An asparagine on a surface loop of the target, hydrogen-bonded by two binder side chains, is a landmark of this site. The target is a bacterial DNA-binding protein and the binder a nanobody, with residues numbered sequentially along each chain rather than by antibody convention. Every structure and effect described here is computed, and none is measured.

Target sequence: MTTLSPTHSLPTAEEVAIARESGRALSAFLQTRAETQQIEIFNDQGTSHPVRVPVSALRLLVDVLTEIGEGNAVSIIPIHAELTTQDAADVLNVSRPFLVRLLERGEIPFHKIGTHRRVRYQDVIAYKERIDAEHSKALDALAEQAQALRMGYE

Starting nanobody: QVQLQESGGGLVQAGGSLRLSCAASGSTDSFYFMGWYRQAPGKQRELVAHSDKAGDTDYADSVKGRFTISRDNAKNTVYLQMNSLKPEDTAVYYCNALRFLYDFLIVNYWGQGTQVTVSS

The binder's Tyr37 and Asn96 supply those bonds to the target's Asn93, while CDR3 pairs its backbone with the target strand around Ser75. Each design is made from, and compared with, the parent sequence, meaning the best so far.

What F33L+D103M does, in essence, is reduce predicted binding. In CDR1, Leu33 keeps the target's Val94 but trades Leu92 for Asn93. In CDR3, Met103 retains the backbone hydrogen bond to the target's Tyr121 and the packing on Ile125, and removes a negative charge near Glu129. Any relief from repulsion appears insufficient, though neither replacement is isolated.

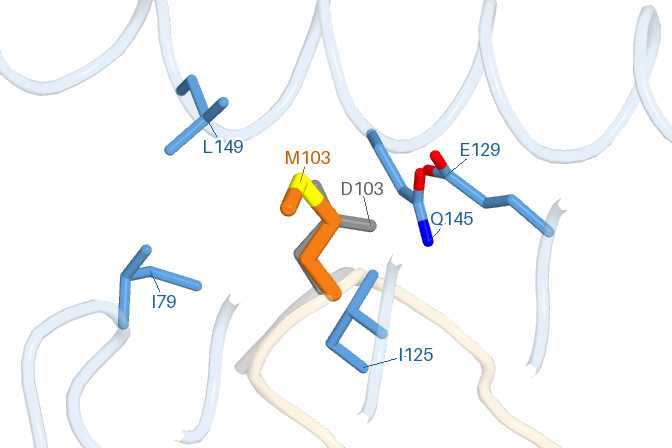
D103M near the target's Ile125 and Glu129, with the old side chain gray, the new one orange and target residues blue. Throughout, dashed lines are the polar contacts of just the one model drawn; only those that persist from model to model count as bonds in the text.

Per the model, binding after T57V+F104Y moves neither up nor down, and the parent sequence stays. Position 57 in CDR2 only grazes the target's Phe98 and Arg101 with either side chain. Tyr104 in CDR3, like the phenylalanine, rests on the target's Leu60 and Ile79 and pairs its backbone with Ile77, suggesting room for a hydroxyl.

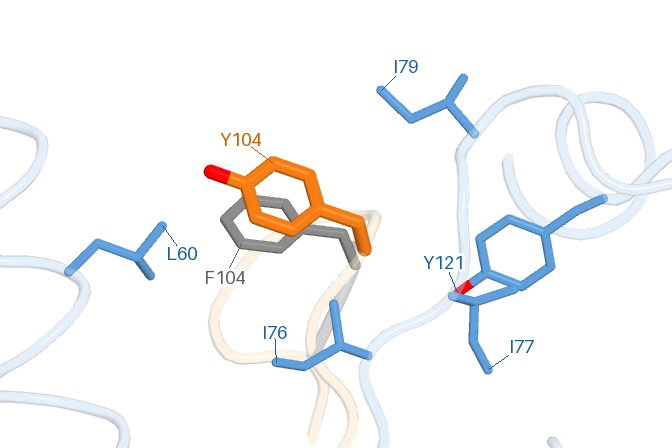
F104Y with the target's Leu60, Ile77 and Ile79.

The computed result of I106M is weaker binding. Ile106 in CDR3 forms a backbone hydrogen bond with the target's Ser75 and lies against Ile77 and Val91, whereas the methionine variant has no reliable bound structure. Isoleucine's β-branched shape, well suited to strands, may support this pairing.

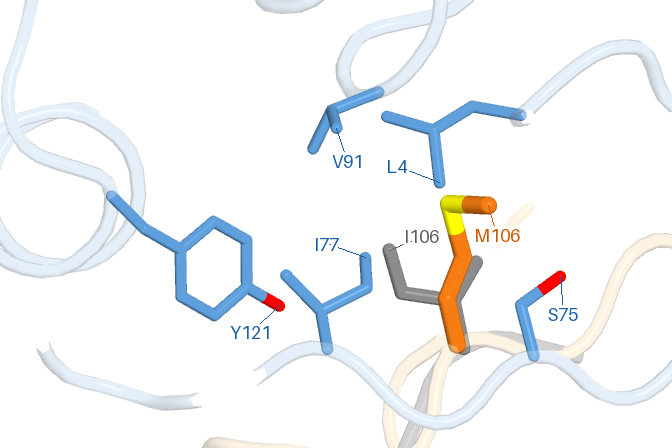
I106M with the target's Ser75, Ile77 and Val91.

For the N96K+L101W variant, the predicted strength of binding shrinks sharply. Both positions are in CDR3, where Asn96 hydrogen-bonds to the target's Asn93 and Leu101 merely brushes Asp63 and Glu67. The model cannot place this variant with confidence, so either a long cation replacing the amide or the bulky indole could be responsible.

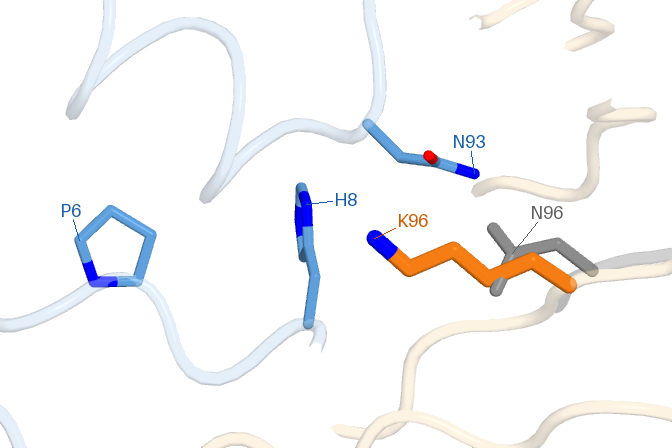
N96K near the target's Pro6, His8 and Asn93.

V107K is expected to make the nanobody a much looser binder. Val107 in CDR3 packs against the target's Glu67, so lysine might seem a natural partner, yet no dependable complex emerges. A compact, strand-favoring residue may matter more here than an opposite charge.

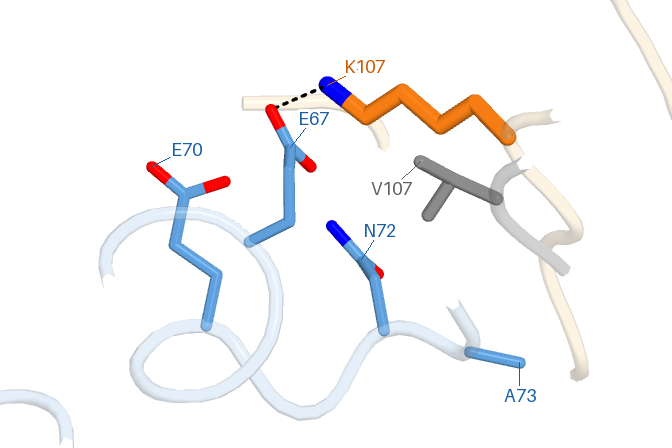
V107K with the target's Glu67, Glu70 and Asn72.

In this binder, S30T+Y102R boosts predicted binding. Arg102 in CDR3 preserves the tyrosine's packing on the target's Leu60 and turns its hydrogen bond with Asp63 into a salt bridge. Thr30 in CDR1 just reaches the target's His135, where serine had no stable contact. The charge pair is the likelier cause, although it is not tested alone, and both replacements enter the parent sequence.

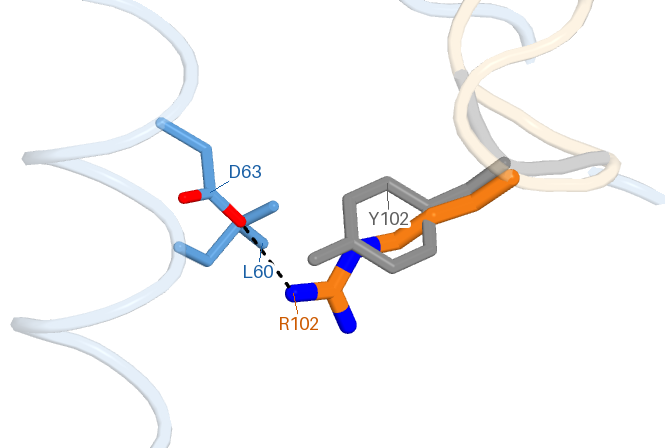
Y102R with the target's Leu60 and Asp63.

What K53N does is lower the predicted affinity. Lys53 in CDR2 forms a salt bridge with the target's Asp132 and leans on His135. The shorter, neutral asparagine only skims Ile131 and Asp132, which suggests that this helix rewards reach and positive charge.

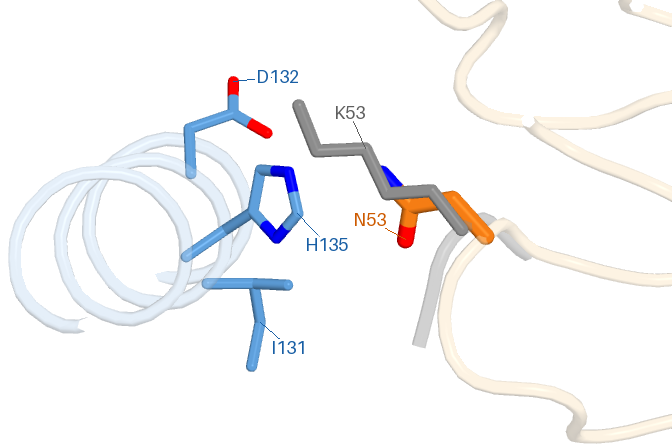
K53N with the target's Ile131, Asp132 and His135.

Modelled binding after F104Y+N108D moves steeply downward. Tyr104 again reproduces the phenylalanine's contacts. Asp108 in CDR3 keeps the backbone pairing with the target's Ala73 but loses the hydrogen bond and packing that Asn108 makes with Asn93 in the parent sequence. Since F104Y was tolerated in another combination, suspicion falls on the aspartate, whose side chain cannot donate a hydrogen bond.

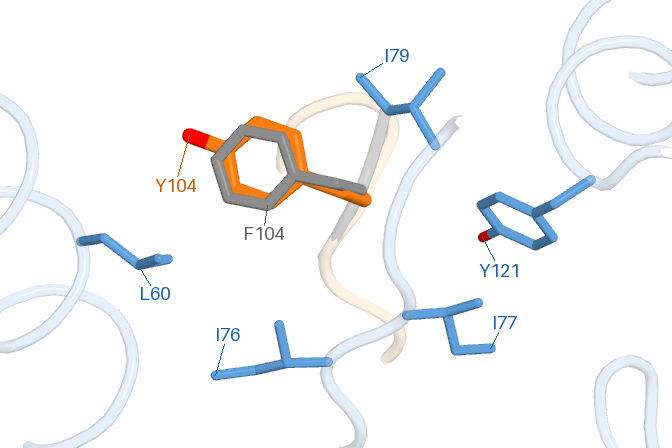
F104Y among the target's Leu60, Ile77, Ile79 and Tyr121.

The computation for L98M+D103E gives weaker binding. Met98 in CDR3 touches the target's Leu92 as leucine does, and Glu103 keeps the aspartate's contacts and its proximity to the acidic Glu129. Elsewhere the binder's Tyr32 shifts from the target's Tyr127 and Ile131 toward Asp132, but the contacts offer no clear explanation.

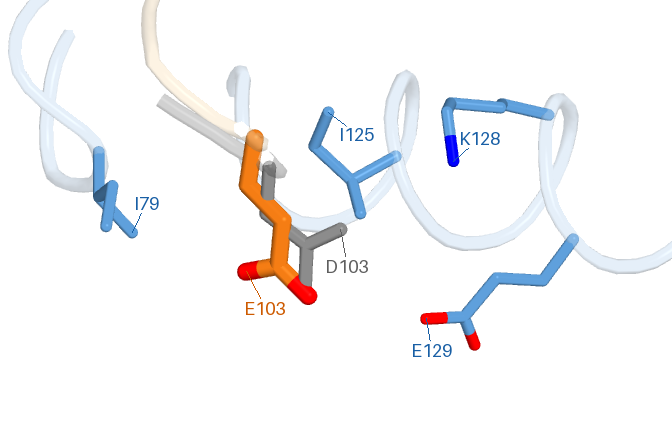
D103E with the target's Ile125, Lys128 and Glu129.

With F100R+I106L, the expected strength of binding shrinks greatly, and no trustworthy complex is obtained. Phe100 in CDR3 lies against the target's Leu92, Ile125 and Lys128, a largely nonpolar setting with a positive charge that probably suits arginine poorly. Leucine at 106, like methionine, lacks β-branching. Either replacement could contribute.

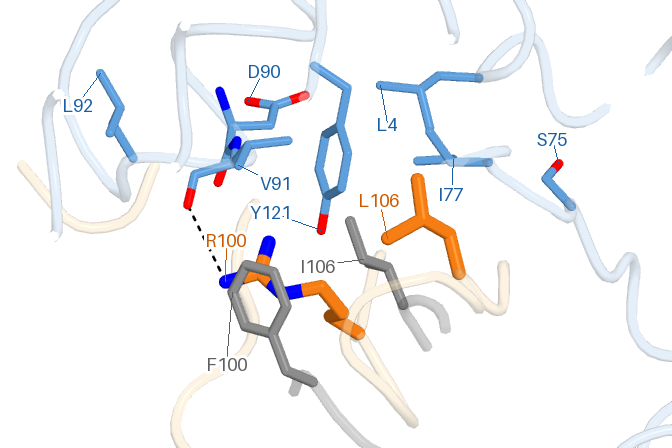
F100R and I106L with the target's Ser75, Val91, Leu92 and Tyr121.

L98I likely makes the nanobody a far looser binder. Leu98 packs on the target's Leu92, while its isomer yields no convincing bound arrangement. With size and hydrophobicity unchanged, the branch next to the backbone is the plausible problem.

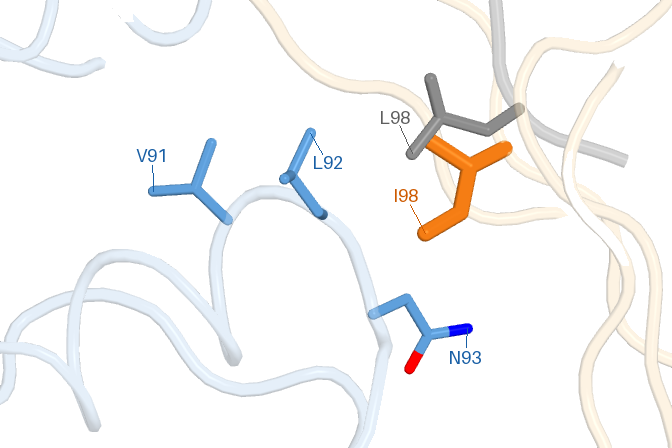
L98I with the target's Val91, Leu92 and Asn93.

In this binder, Y32L boosts predicted binding and is carried into the parent sequence. Leu32 in CDR1 packs on the target's Tyr127, Lys128 and Ile131, as tyrosine does, but gives up a hydrogen bond to the Lys128 backbone. The binder's Phe100 gains the target's Tyr121 while losing Ile125, and its Arg99 loses a salt bridge to Glu67. The contacts alone do not explain the gain, though a smaller aliphatic group may fit this helix better.

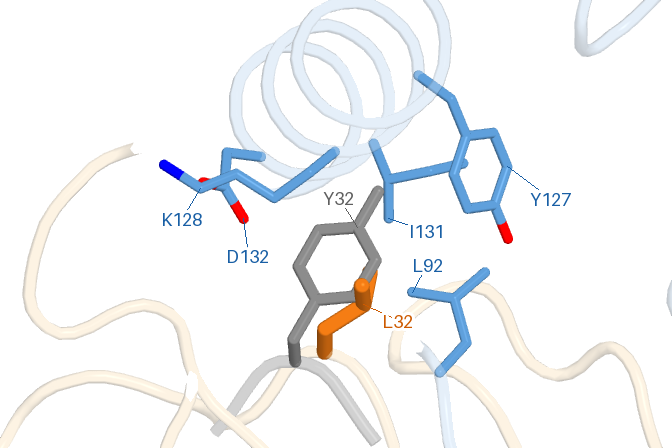
Y32L with the target's Tyr127, Lys128 and Ile131.

The effect of T57L+L101F is to reduce modelled binding. Leu57 stays peripheral, grazing the target's Phe98 but no longer Arg101. Phe101 presses on the target's Asp63, which leucine only brushes. A ring beside this carboxylate, the partner of the binder's Arg102, may be unfavorable, but the replacements cannot be separated.

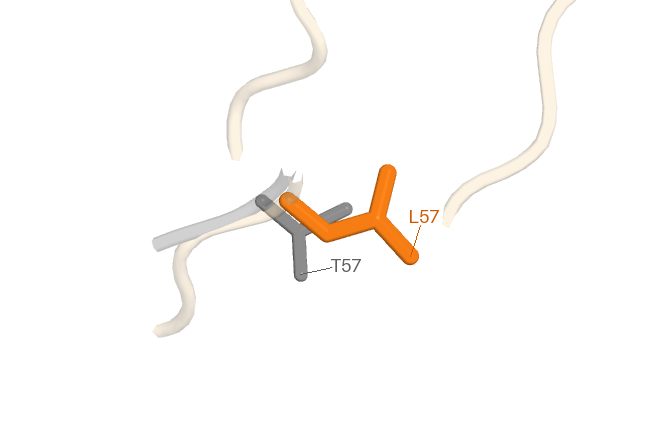
T57L, with no target residue near enough to be drawn.

Per the model, binding after A54G stays about level, so the parent sequence is retained. Ala54 in CDR2 has no persistent target contact and glycine scarcely reaches the target's Ile131, so the methyl group seems dispensable.

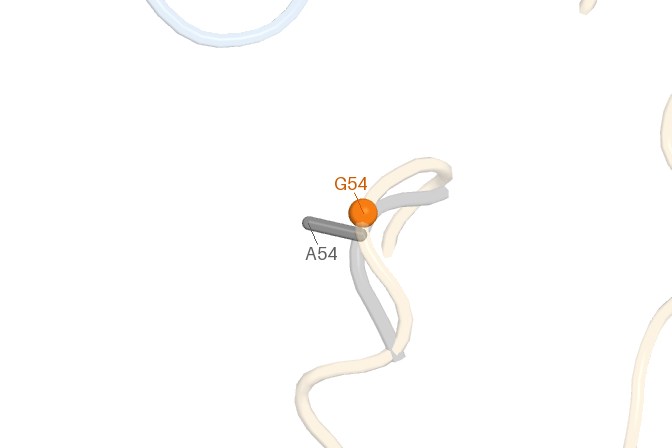
A54G, with no target residue within drawing range.

The calculation for L101M+D103N indicates weaker binding. Met101, like phenylalanine before it, bears on the target's Asp63. Asn103 keeps the contacts with the target's Tyr121 and Ile125 while shedding the charge near Glu129. Crowding of Asp63 is one possible cause, and loss of the aspartate another.

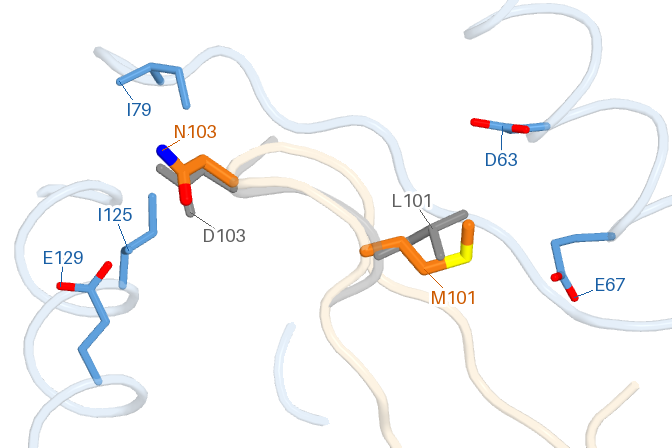
L101M and D103N with the target's Asp63, Ile125 and Glu129.

For the D103F variant, predicted binding strength shrinks severely. Phe103 still makes the backbone bond to the target's Tyr121, packs on Ile125 and avoids the like charge of Glu129, so the contacts do not account for the loss. Aspartate may instead help to shape the CDR3 loop, which would fit the decline in every design that replaces it.

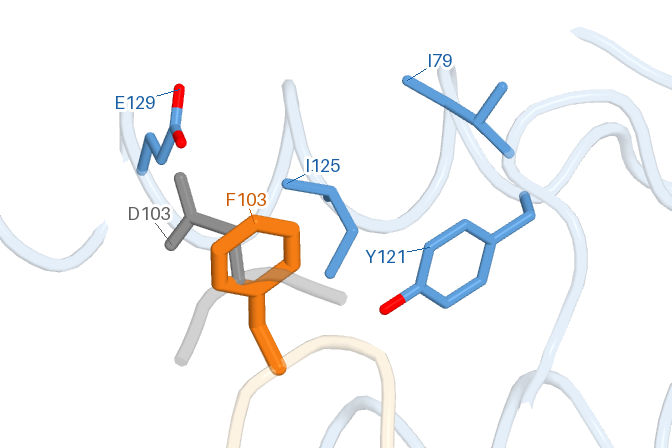
D103F with the target's Ile79, Tyr121, Ile125 and Glu129.

The best design overall carries S30T+Y32L+Y102R. It is predicted to bind far better than the starting nanobody, although its modelled interface is only moderately certain.

Final nanobody: QVQLQESGGGLVQAGGSLRLSCAASGSTDTFLFMGWYRQAPGKQRELVAHSDKAGDTDYADSVKGRFTISRDNAKNTVYLQMNSLKPEDTAVYYCNALRFLRDFLIVNYWGQGTQVTVSS

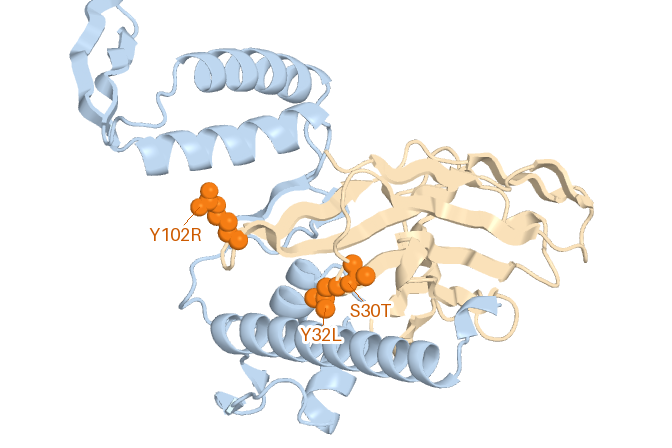
The whole final complex, with the target pale blue, the binder pale orange and side chains that differ from the start shown as orange spheres.

The predictions favor a binder whose CDR3 pairs with the target's backbone at Ala73, Ser75 and Ile77. Along this stretch they favor an aromatic ring at binder position 104, β-branched Ile106 and Val107, and retention of Leu105, untested but packed against the target's Val64, Val74 and Ile76. The target's Leu92 is best met by the binder's Leu98 and Phe100, its Asn93 by the neutral amides Asn96 and Asn108, and the helix around Ile131 by Leu32. Long cations are favored at binder positions 53 and 102, opposite the target's Asp132 and Asp63. The evidence for positions 96, 100, 102, 104 and 108 comes only from paired replacements.

The same predictions argue against lysine at binder position 107, isoleucine at 98 and methionine at 106, and more tentatively against larger side chains at 101. They also favor leaving Asp103 in place, despite its like-charged neighbor on the target.